Fitting a nanobody to archaeal ribosomal protein S9

A surface that mixes oily and charged side chains poses a chemical problem: a binder gains by burying the oily ones, but pays for every charge it strips of water without supplying a partner. The target here, 30S ribosomal protein S9 from Archaea, presented such a surface, mostly on helices. All structures and changes in binding were computed, not measured.

Target sequence: MKIIQTSGKRKRAIARATVKPGTGVIRINGVPVPKLTPQLAKMKIEELLIIVHDEKLKTVNIDVKVSGGGSLGQIDAARIALSRAITQFLKKKTVVKNIKAYDRSMLSGDSRQVERKKWGGRKARARFQKSYR

Starting nanobody: QVQLQESGGGLVQPGGSLRLSCAASGDTFRINLYGWYRQSPGKQRELVATILRRGGAFHVYSVKGRFTISRENAKNAWYLQMNSLKPEDTGVYYCHAFDKDGNLSWGQGTQVTVSS

Folding the sequences together gives this model.
């Protein structure tokens, strides 16, 4: 099959997802999803994966590399890259519909760094005390 | 802020049924994803089922066909109907909710025991 590569951005975080033939393993920076920490990060990825689940996903591995930003931004960037990768691989309208019903920003290219907005958004500090473990 | 309360757990024989309920209070208009996790003895919490405010229901493979998640919008409540229960379904069941900002809320857990 062709290698699929997608990207995702959230605030200052940038993620790149690569889909290759495999056995259904999804990794974030080398860590398989079942082993992700903190629990909140694992749950956010699992939440996406159950919504997009399809038997075809057992035929591929998806590797996500994410860097930059804070830990919450990194998980959100990874979710965007994953959403795009899975959508391109499955090519199903129902998957797109379900992702949009869940969180339409998961397929948007409109993610921006918080402090790069010309109007000075303030939401990043409100999420500061959430911890990934 | 959202508060969640589970009910409906208990002891049941294999092959039996239970219906779990989760009631939400507080800023419930912001919830867009509702679900259930379970934790078996000695294991990590695992996702069981999820339902979207404006979408469908999704179940993990191990419970598909036996468990059904459903939601009552007017009551700010969701349910897990558990049929054909097996001993491996034993554990503490937690309801959870995510709002549009990614804030997570958990219930306190309700014990489900399936014993022969």
């Amino acid at each position: 099959m062709k290698i699929i590569q997608t990207s995702g951005k959230r605030k200052r975080a940038i993620a790149r997802a690569t889909v290759k033939p495999g056995t259904g393993v999804i990794r974030i920076n080398g860590v398989p999803v079942p082993k992700l920490t903190p629990q909140l990060a694992k749950m956010k990825i699992e939440e996406l994966l159950i919504i997009v689940h399809d038997e075809k996903l057992k035929t591929v591995n998806i590797d996500v590399k994410v860097s930059g930003g804070g830990s919450l931004g990194q998980i959100d960037a990874a979710r965007i890259a994953l959403s795009r990768a899975i959508t391109q691989f499955l090519k199903k309208k129902t998957v797109v519909k379900n992702i949009k019903a869940y969180d339409r920003s998961m397929l948007s290219g409109d993610s921006r760094q918080v402090e790069r907005k010309k109007w000075g958004g303030r939401k990043a500090r409100a999420r500061f005390q959430k911890s990934y473990r | 802020q959202v508060q969640l309360q589970e009910s409906g757990g208990g002891l049941v024989q294999p092959g039996g049924s239970l219906r779990l309920s989760c009631a939400a209070s507080g800023d419930t208009f912001r919830i867009n994803l509702y679900g259930w996790y379970r934790q078996s003895p000695g294991k990590q919490r695992e996702l069981v089922a999820t339902i979207l405010r404006r979408g469908g229901a999704f179940h993990v493979y191990s419970v598909k066909g036996r468990f059904t998640i459903s939601r009552e919008n007017a009551k700010n409540a969701w349910y897990l109907q558990m049929n054909s229960l097996k001993p491996e379904d034993t554990g503490v069941y937690y309801c959870h909710a995510f709002d549009k900002d990614g804030n997570l809320s958990w219930g306190q857990g309700t014990q489900v025991t399936v014993s022969s």

Residues are numbered sequentially along each chain, not by an antibody scheme. Each variant was compared with the parent sequence, meaning the best design up to that point.

The first variant combined L52V in CDR2 with G102L in CDR3. Binder Leu52 had rested against target Ala101 and Tyr102, while binder Gly102 grazed target Lys44. Much weaker binding was computed, and the pair was dropped. The variant could not be placed reliably on the target, so contacts offered no explanation, and neither substitution could be blamed alone.

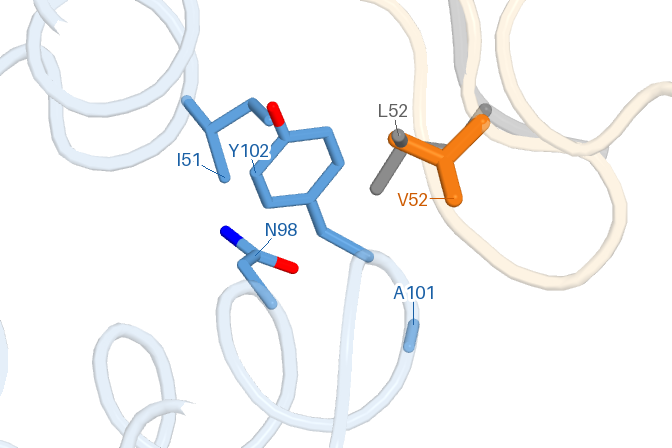
L52V is shown with the old side chain gray, the new one orange, and target Ile51, Asn98, Ala101 and Tyr102 blue. Only one of the repeated predictions is pictured each time, with dashes for its possible hydrogen bonds; the description keeps to bonds found in a majority of the models.

R54N replaced a CDR2 arginine that only brushed target Ala101. With this substitution, binding was predicted to be better. Asn54 settled against that alanine, and binder Thr50 gained a hydrogen bond to target Glu47, although binder Gln44 lost one to target Lys42. A short, neutral side chain may have fitted more easily beside the helix. R54N entered the parent sequence.

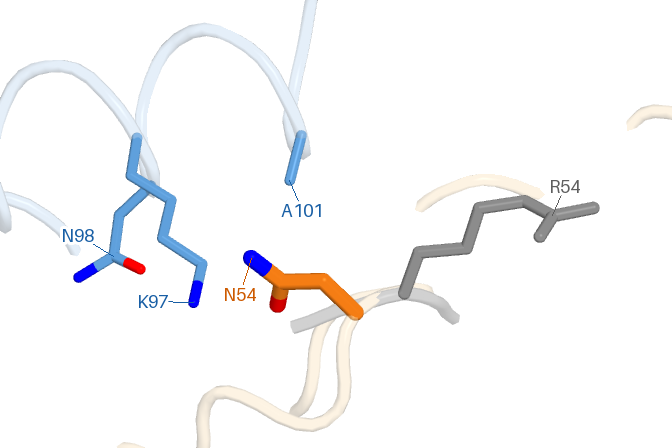
R54N is shown beside target Lys97, Asn98 and Ala101.

L52F changed the leucine that now lay against target Ile51, Asn98, Ala101 and Tyr102. Relative to the parent sequence, predicted binding deteriorated sharply. No dependable model of the complex emerged, but the rigid ring was perhaps too bulky for this spot. Leu52 stayed.

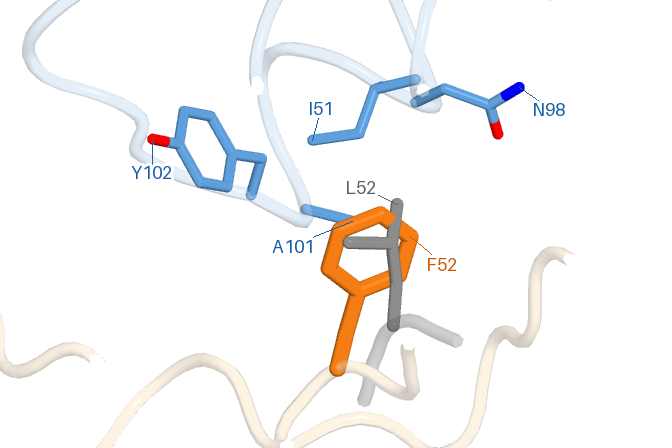
L52F is shown among target Ile51, Asn98, Ala101 and Tyr102.

F58L exchanged a CDR2 ring that covered target Ile50, Ile51 and Asn98. The binder's modelled hold loosened greatly, and its position became uncertain. Leucine is also hydrophobic, so the ring's breadth and shape probably mattered beyond oiliness alone. Phe58 was kept.

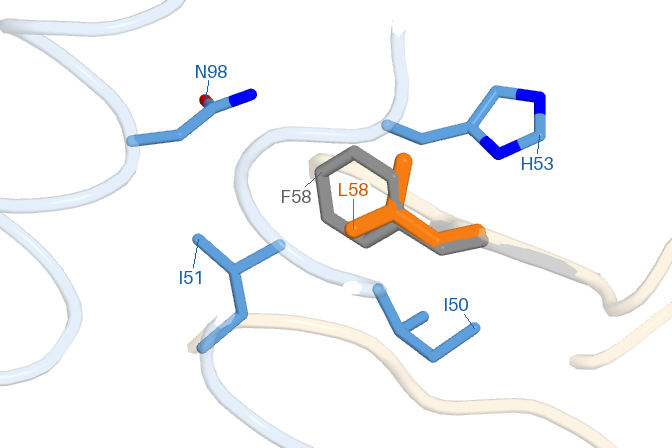
F58L is shown with target Ile50, Ile51, His53 and Asn98.

L33N and G102Q came together. Leu33, in CDR1, had leaned on target Glu47 and Tyr102, while binder Gly102 scarcely reached target Lys44. Tighter binding was computed, and both were carried forward. Asn33 retained target Tyr102, and Gln102 lightly touched target Lys44, Arg79, Tyr102 and Asp103. Binder Arg45 also met target Gln39, while binder Thr50 lost its hydrogen bond. Glutamine plausibly suited the charged surroundings, but the credit could not be divided.

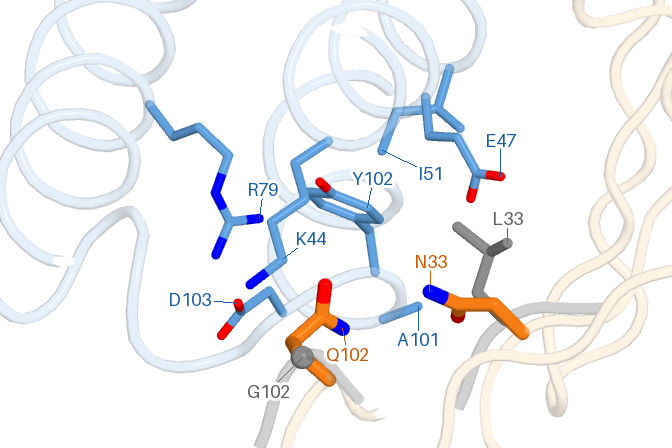
L33N and G102Q are shown with target Lys44, Glu47, Arg79, Tyr102 and Asp103.

The next variant carried N32Y and F98M. Asn32, in CDR1, had hydrogen-bonded to the backbone of target Tyr102, and Phe98, in CDR3, had contacted target Leu40, Met43, Lys44 and Glu47. Binding was expected to be poorer, so neither was adopted. Tyr32 lay against target Asp103 without the backbone bond, and Met98 kept only target Lys44. Either loss could have outweighed the contacts gained elsewhere.

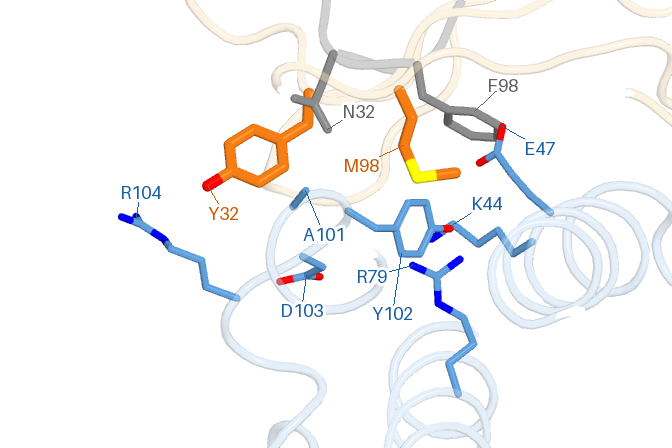
F98M and N32Y are shown with target Lys44, Glu47, Tyr102 and Asp103.

F58S was paired with Q102K. Binder Phe58 had covered target Ile50, Ile51 and Asn98, while binder Gln102 skimmed target Lys44, Arg79, Tyr102 and Asp103. Predicted binding deteriorated, and the parent sequence stood. Ser58 reached only target Ile50, and Lys102 touched target Asp103 but brought its positive charge near target Arg79. Reduced burial and charge repulsion were both plausible causes.

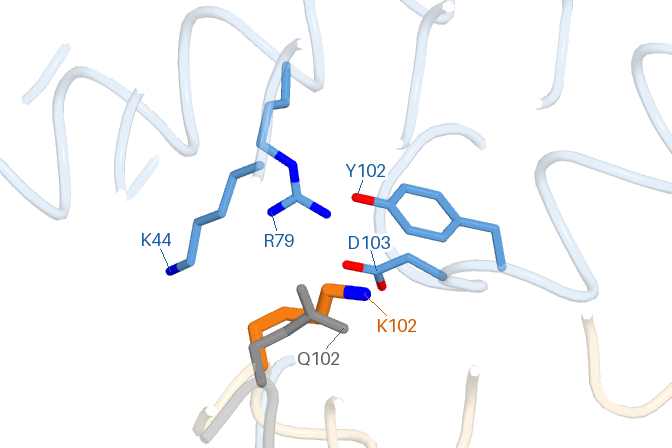
Q102K is shown near target Lys44, Arg79, Tyr102 and Asp103.

L104K replaced a CDR3 leucine seated on target Leu40 and Met43. The binder's predicted grip loosened, so the leucine remained. Lys104 made only glancing contact with target Leu40, suggesting that a flexible, charged side chain was poor cover for this oily patch.

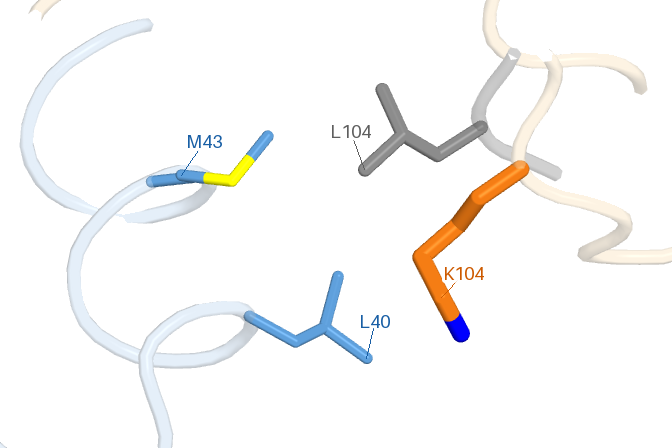
L104K is shown beside target Leu40 and Met43.

L52V returned, this time with Q102S. Binder Leu52 had contacted target Ala101 and Tyr102, and binder Gln102 still sat loosely by target Lys44, Arg79, Tyr102 and Asp103. Weaker binding was computed, and both were discarded. Val52 kept the leucine's two partners and Ser102 hydrogen-bonded to target Lys44, so the local contacts did not explain the decline, although binder Arg45 did leave target Gln39.

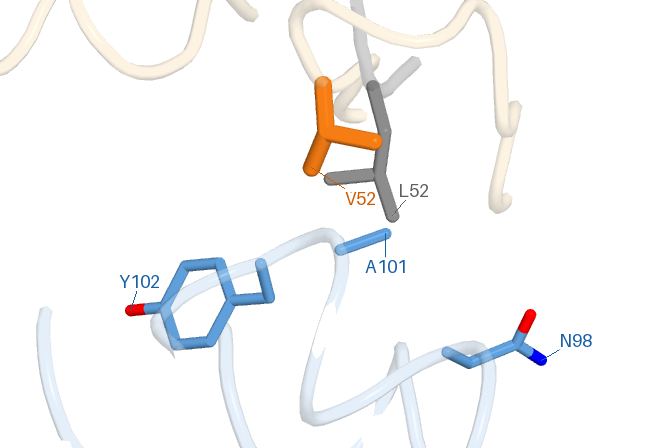
L52V is shown with target Asn98, Ala101 and Tyr102.

N33L and F98Y followed. Binder Asn33 had touched target Tyr102, and binder Phe98 had lain across target Leu40, Met43, Lys44 and Glu47. Binding was expected to be better, and both joined the parent sequence, returning position 33 to leucine. Leu33 regained target Glu47. Tyr98 took different partners from phenylalanine, hydrogen-bonding to target Arg79 and Asp103 and pressing against target Tyr102 and Asp103. Among other shifts, binder Tyr37 gained a hydrogen bond to target Glu47. The new hydroxyl, able to both donate and accept, may have anchored the ring, though this variant did not isolate it.

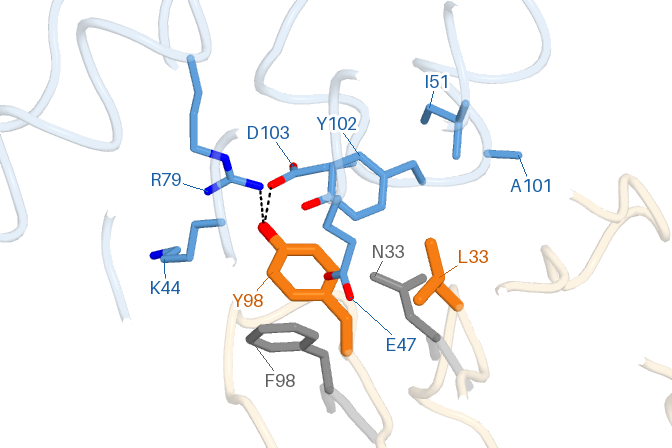
F98Y and N33L are shown with target Glu47, Arg79, Tyr102 and Asp103.

Y98F was combined with L104A. Binder Tyr98 had bonded to target Arg79 and Asp103, and binder Leu104 had rested on target Leu40. Against the parent sequence, modelled binding deteriorated steeply, and neither was retained. Phe98 contacted target Lys44 and Tyr102 without those bonds, Ala104 hardly reached target Leu40, and binder Gln102 lost a hydrogen bond to target Ser105. Both the missing hydroxyl and the shortened side chain may have contributed.

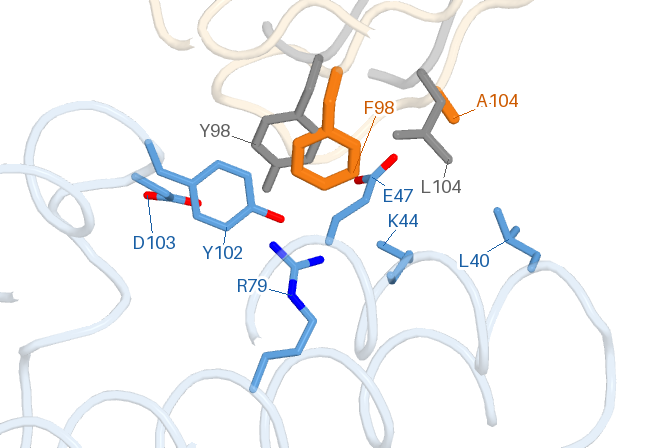
Y98F and L104A are shown with target Leu40, Lys44, Arg79, Tyr102 and Asp103.

D101A altered a CDR3 aspartate that had no lasting target partner. The binder's predicted hold was essentially unchanged, and the parent sequence kept Asp101. Ala101 found no steady partner either, although binder Leu52 regained target Ala101. The aspartate's charge apparently mattered little to the interface.

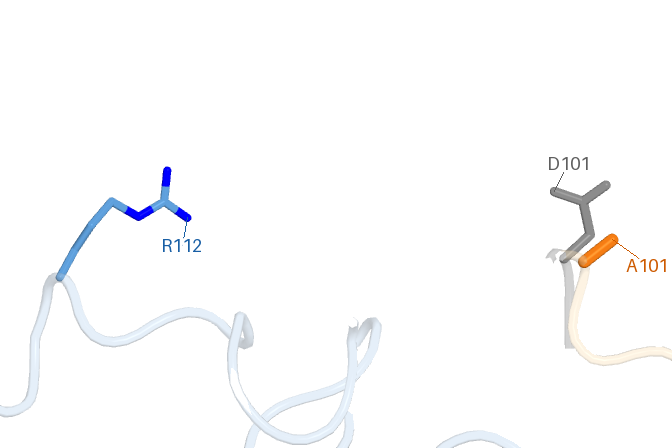
D101A is shown with target Arg112.

N54S arrived with Y98H. Binder Asn54 had brushed target Lys97, Asn98 and Ala101, while binder Tyr98 bridged target Arg79 and Asp103. Far weaker binding was computed, and the pair was set aside. Ser54 grazed only target Ala101. His98 still met target Tyr102 but hydrogen-bonded to target Glu47 instead. Histidine was possibly too short to form tyrosine's bridge, though the serine's share remained unknown.

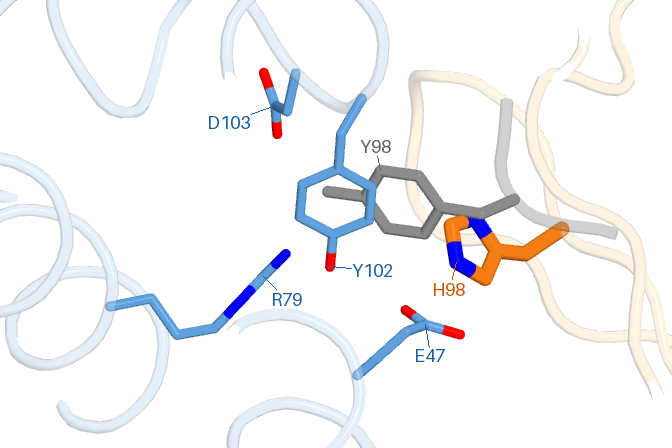
Y98H is shown among target Glu47, Arg79, Tyr102 and Asp103.

T50H and H96N were made together. Thr50, in CDR2, had lightly touched target Glu47, Ile50 and Ile51, and His96, in CDR3, had hydrogen-bonded to the same glutamate. Binding was predicted to be much poorer, and neither was kept. With no trustworthy placement of the variant, crowding at binder position 50 and a lost bond at 96 were only conjectures.

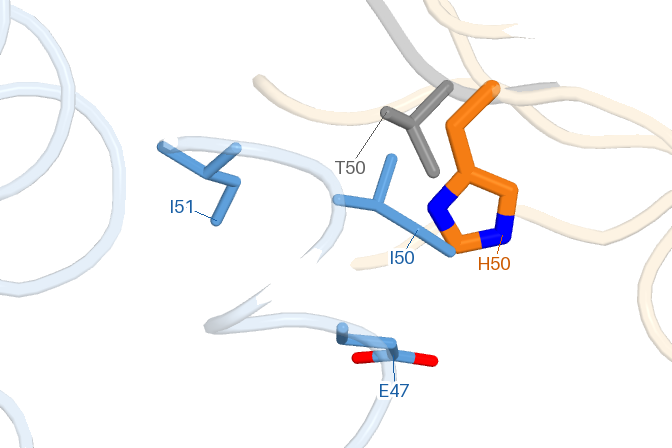
T50H is shown beside target Glu47, Ile50 and Ile51.

N32Y was then tested alone. Binder Asn32 had nestled against target Tyr102 and hydrogen-bonded to its backbone. Relative to the parent sequence, predicted binding deteriorated severely, so asparagine stayed. No reliable complex was obtained, but as in the earlier pairing, the large ring probably could not reproduce the compact amide's bond.

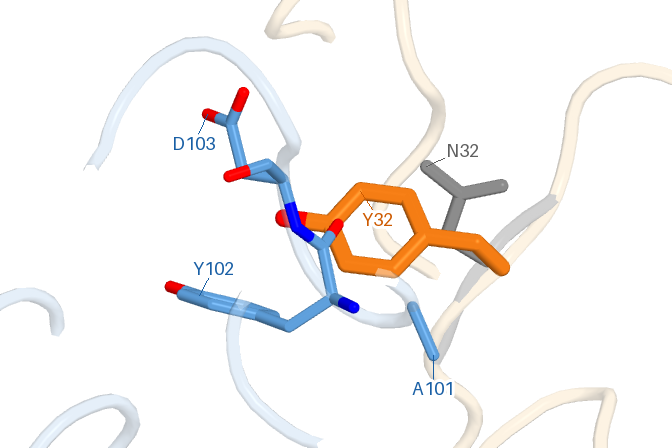
N32Y, laid onto the parent's pose, is shown near target Ala101, Tyr102 and Asp103.

The best design overall carried R54N, F98Y and G102Q, and was predicted to bind far better than the starting nanobody, with a confidently modelled interface.

Final nanobody: QVQLQESGGGLVQPGGSLRLSCAASGDTFRINLYGWYRQSPGKQRELVATILRNGGAFHVYSVKGRFTISRENAKNAWYLQMNSLKPEDTGVYYCHAYDKDQNLSWGQGTQVTVSS

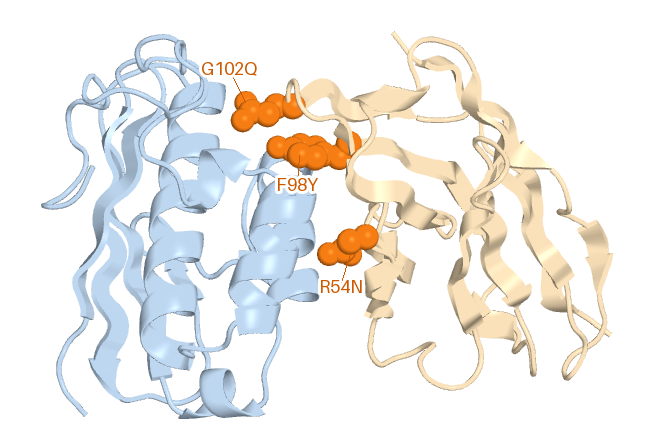
The final complex is shown with the target pale blue, the binder pale orange, and side chains that differ from the start as orange spheres.

For this target, the predictions favored hydrophobic side chains of particular sizes over the oily patches. Binder Leu52 met target Asn98 and Tyr102, binder Phe58 covered target Ile50 and Ile51, and binder Leu104 rested on target Leu40. The binder's framework, never varied, added Tyr37 and Trp106 on target Met43, and its Leu47 on target Ile50.

Around the charges, the predictions favored hydrogen-bonding groups with suitable reach: binder Tyr98 for target Arg79 and Asp103, and binder Gln102 for target Arg10, Asp103 and Ser105, though neither was tested alone. Binder Tyr37 and His96 partnered target Glu47, with binder Leu33 alongside. Asparagine was preferred at binder position 32, where it bonded to the target backbone, and over arginine at 54.

The predictions argued against resizing binder Leu52, removing the ring at 58, putting tyrosine at 32 or placing lysine at 104. More tentatively, because these substitutions came in pairs, they disfavored losing the hydroxyl at 98, adding positive charge at 102, or introducing His50 with Asn96.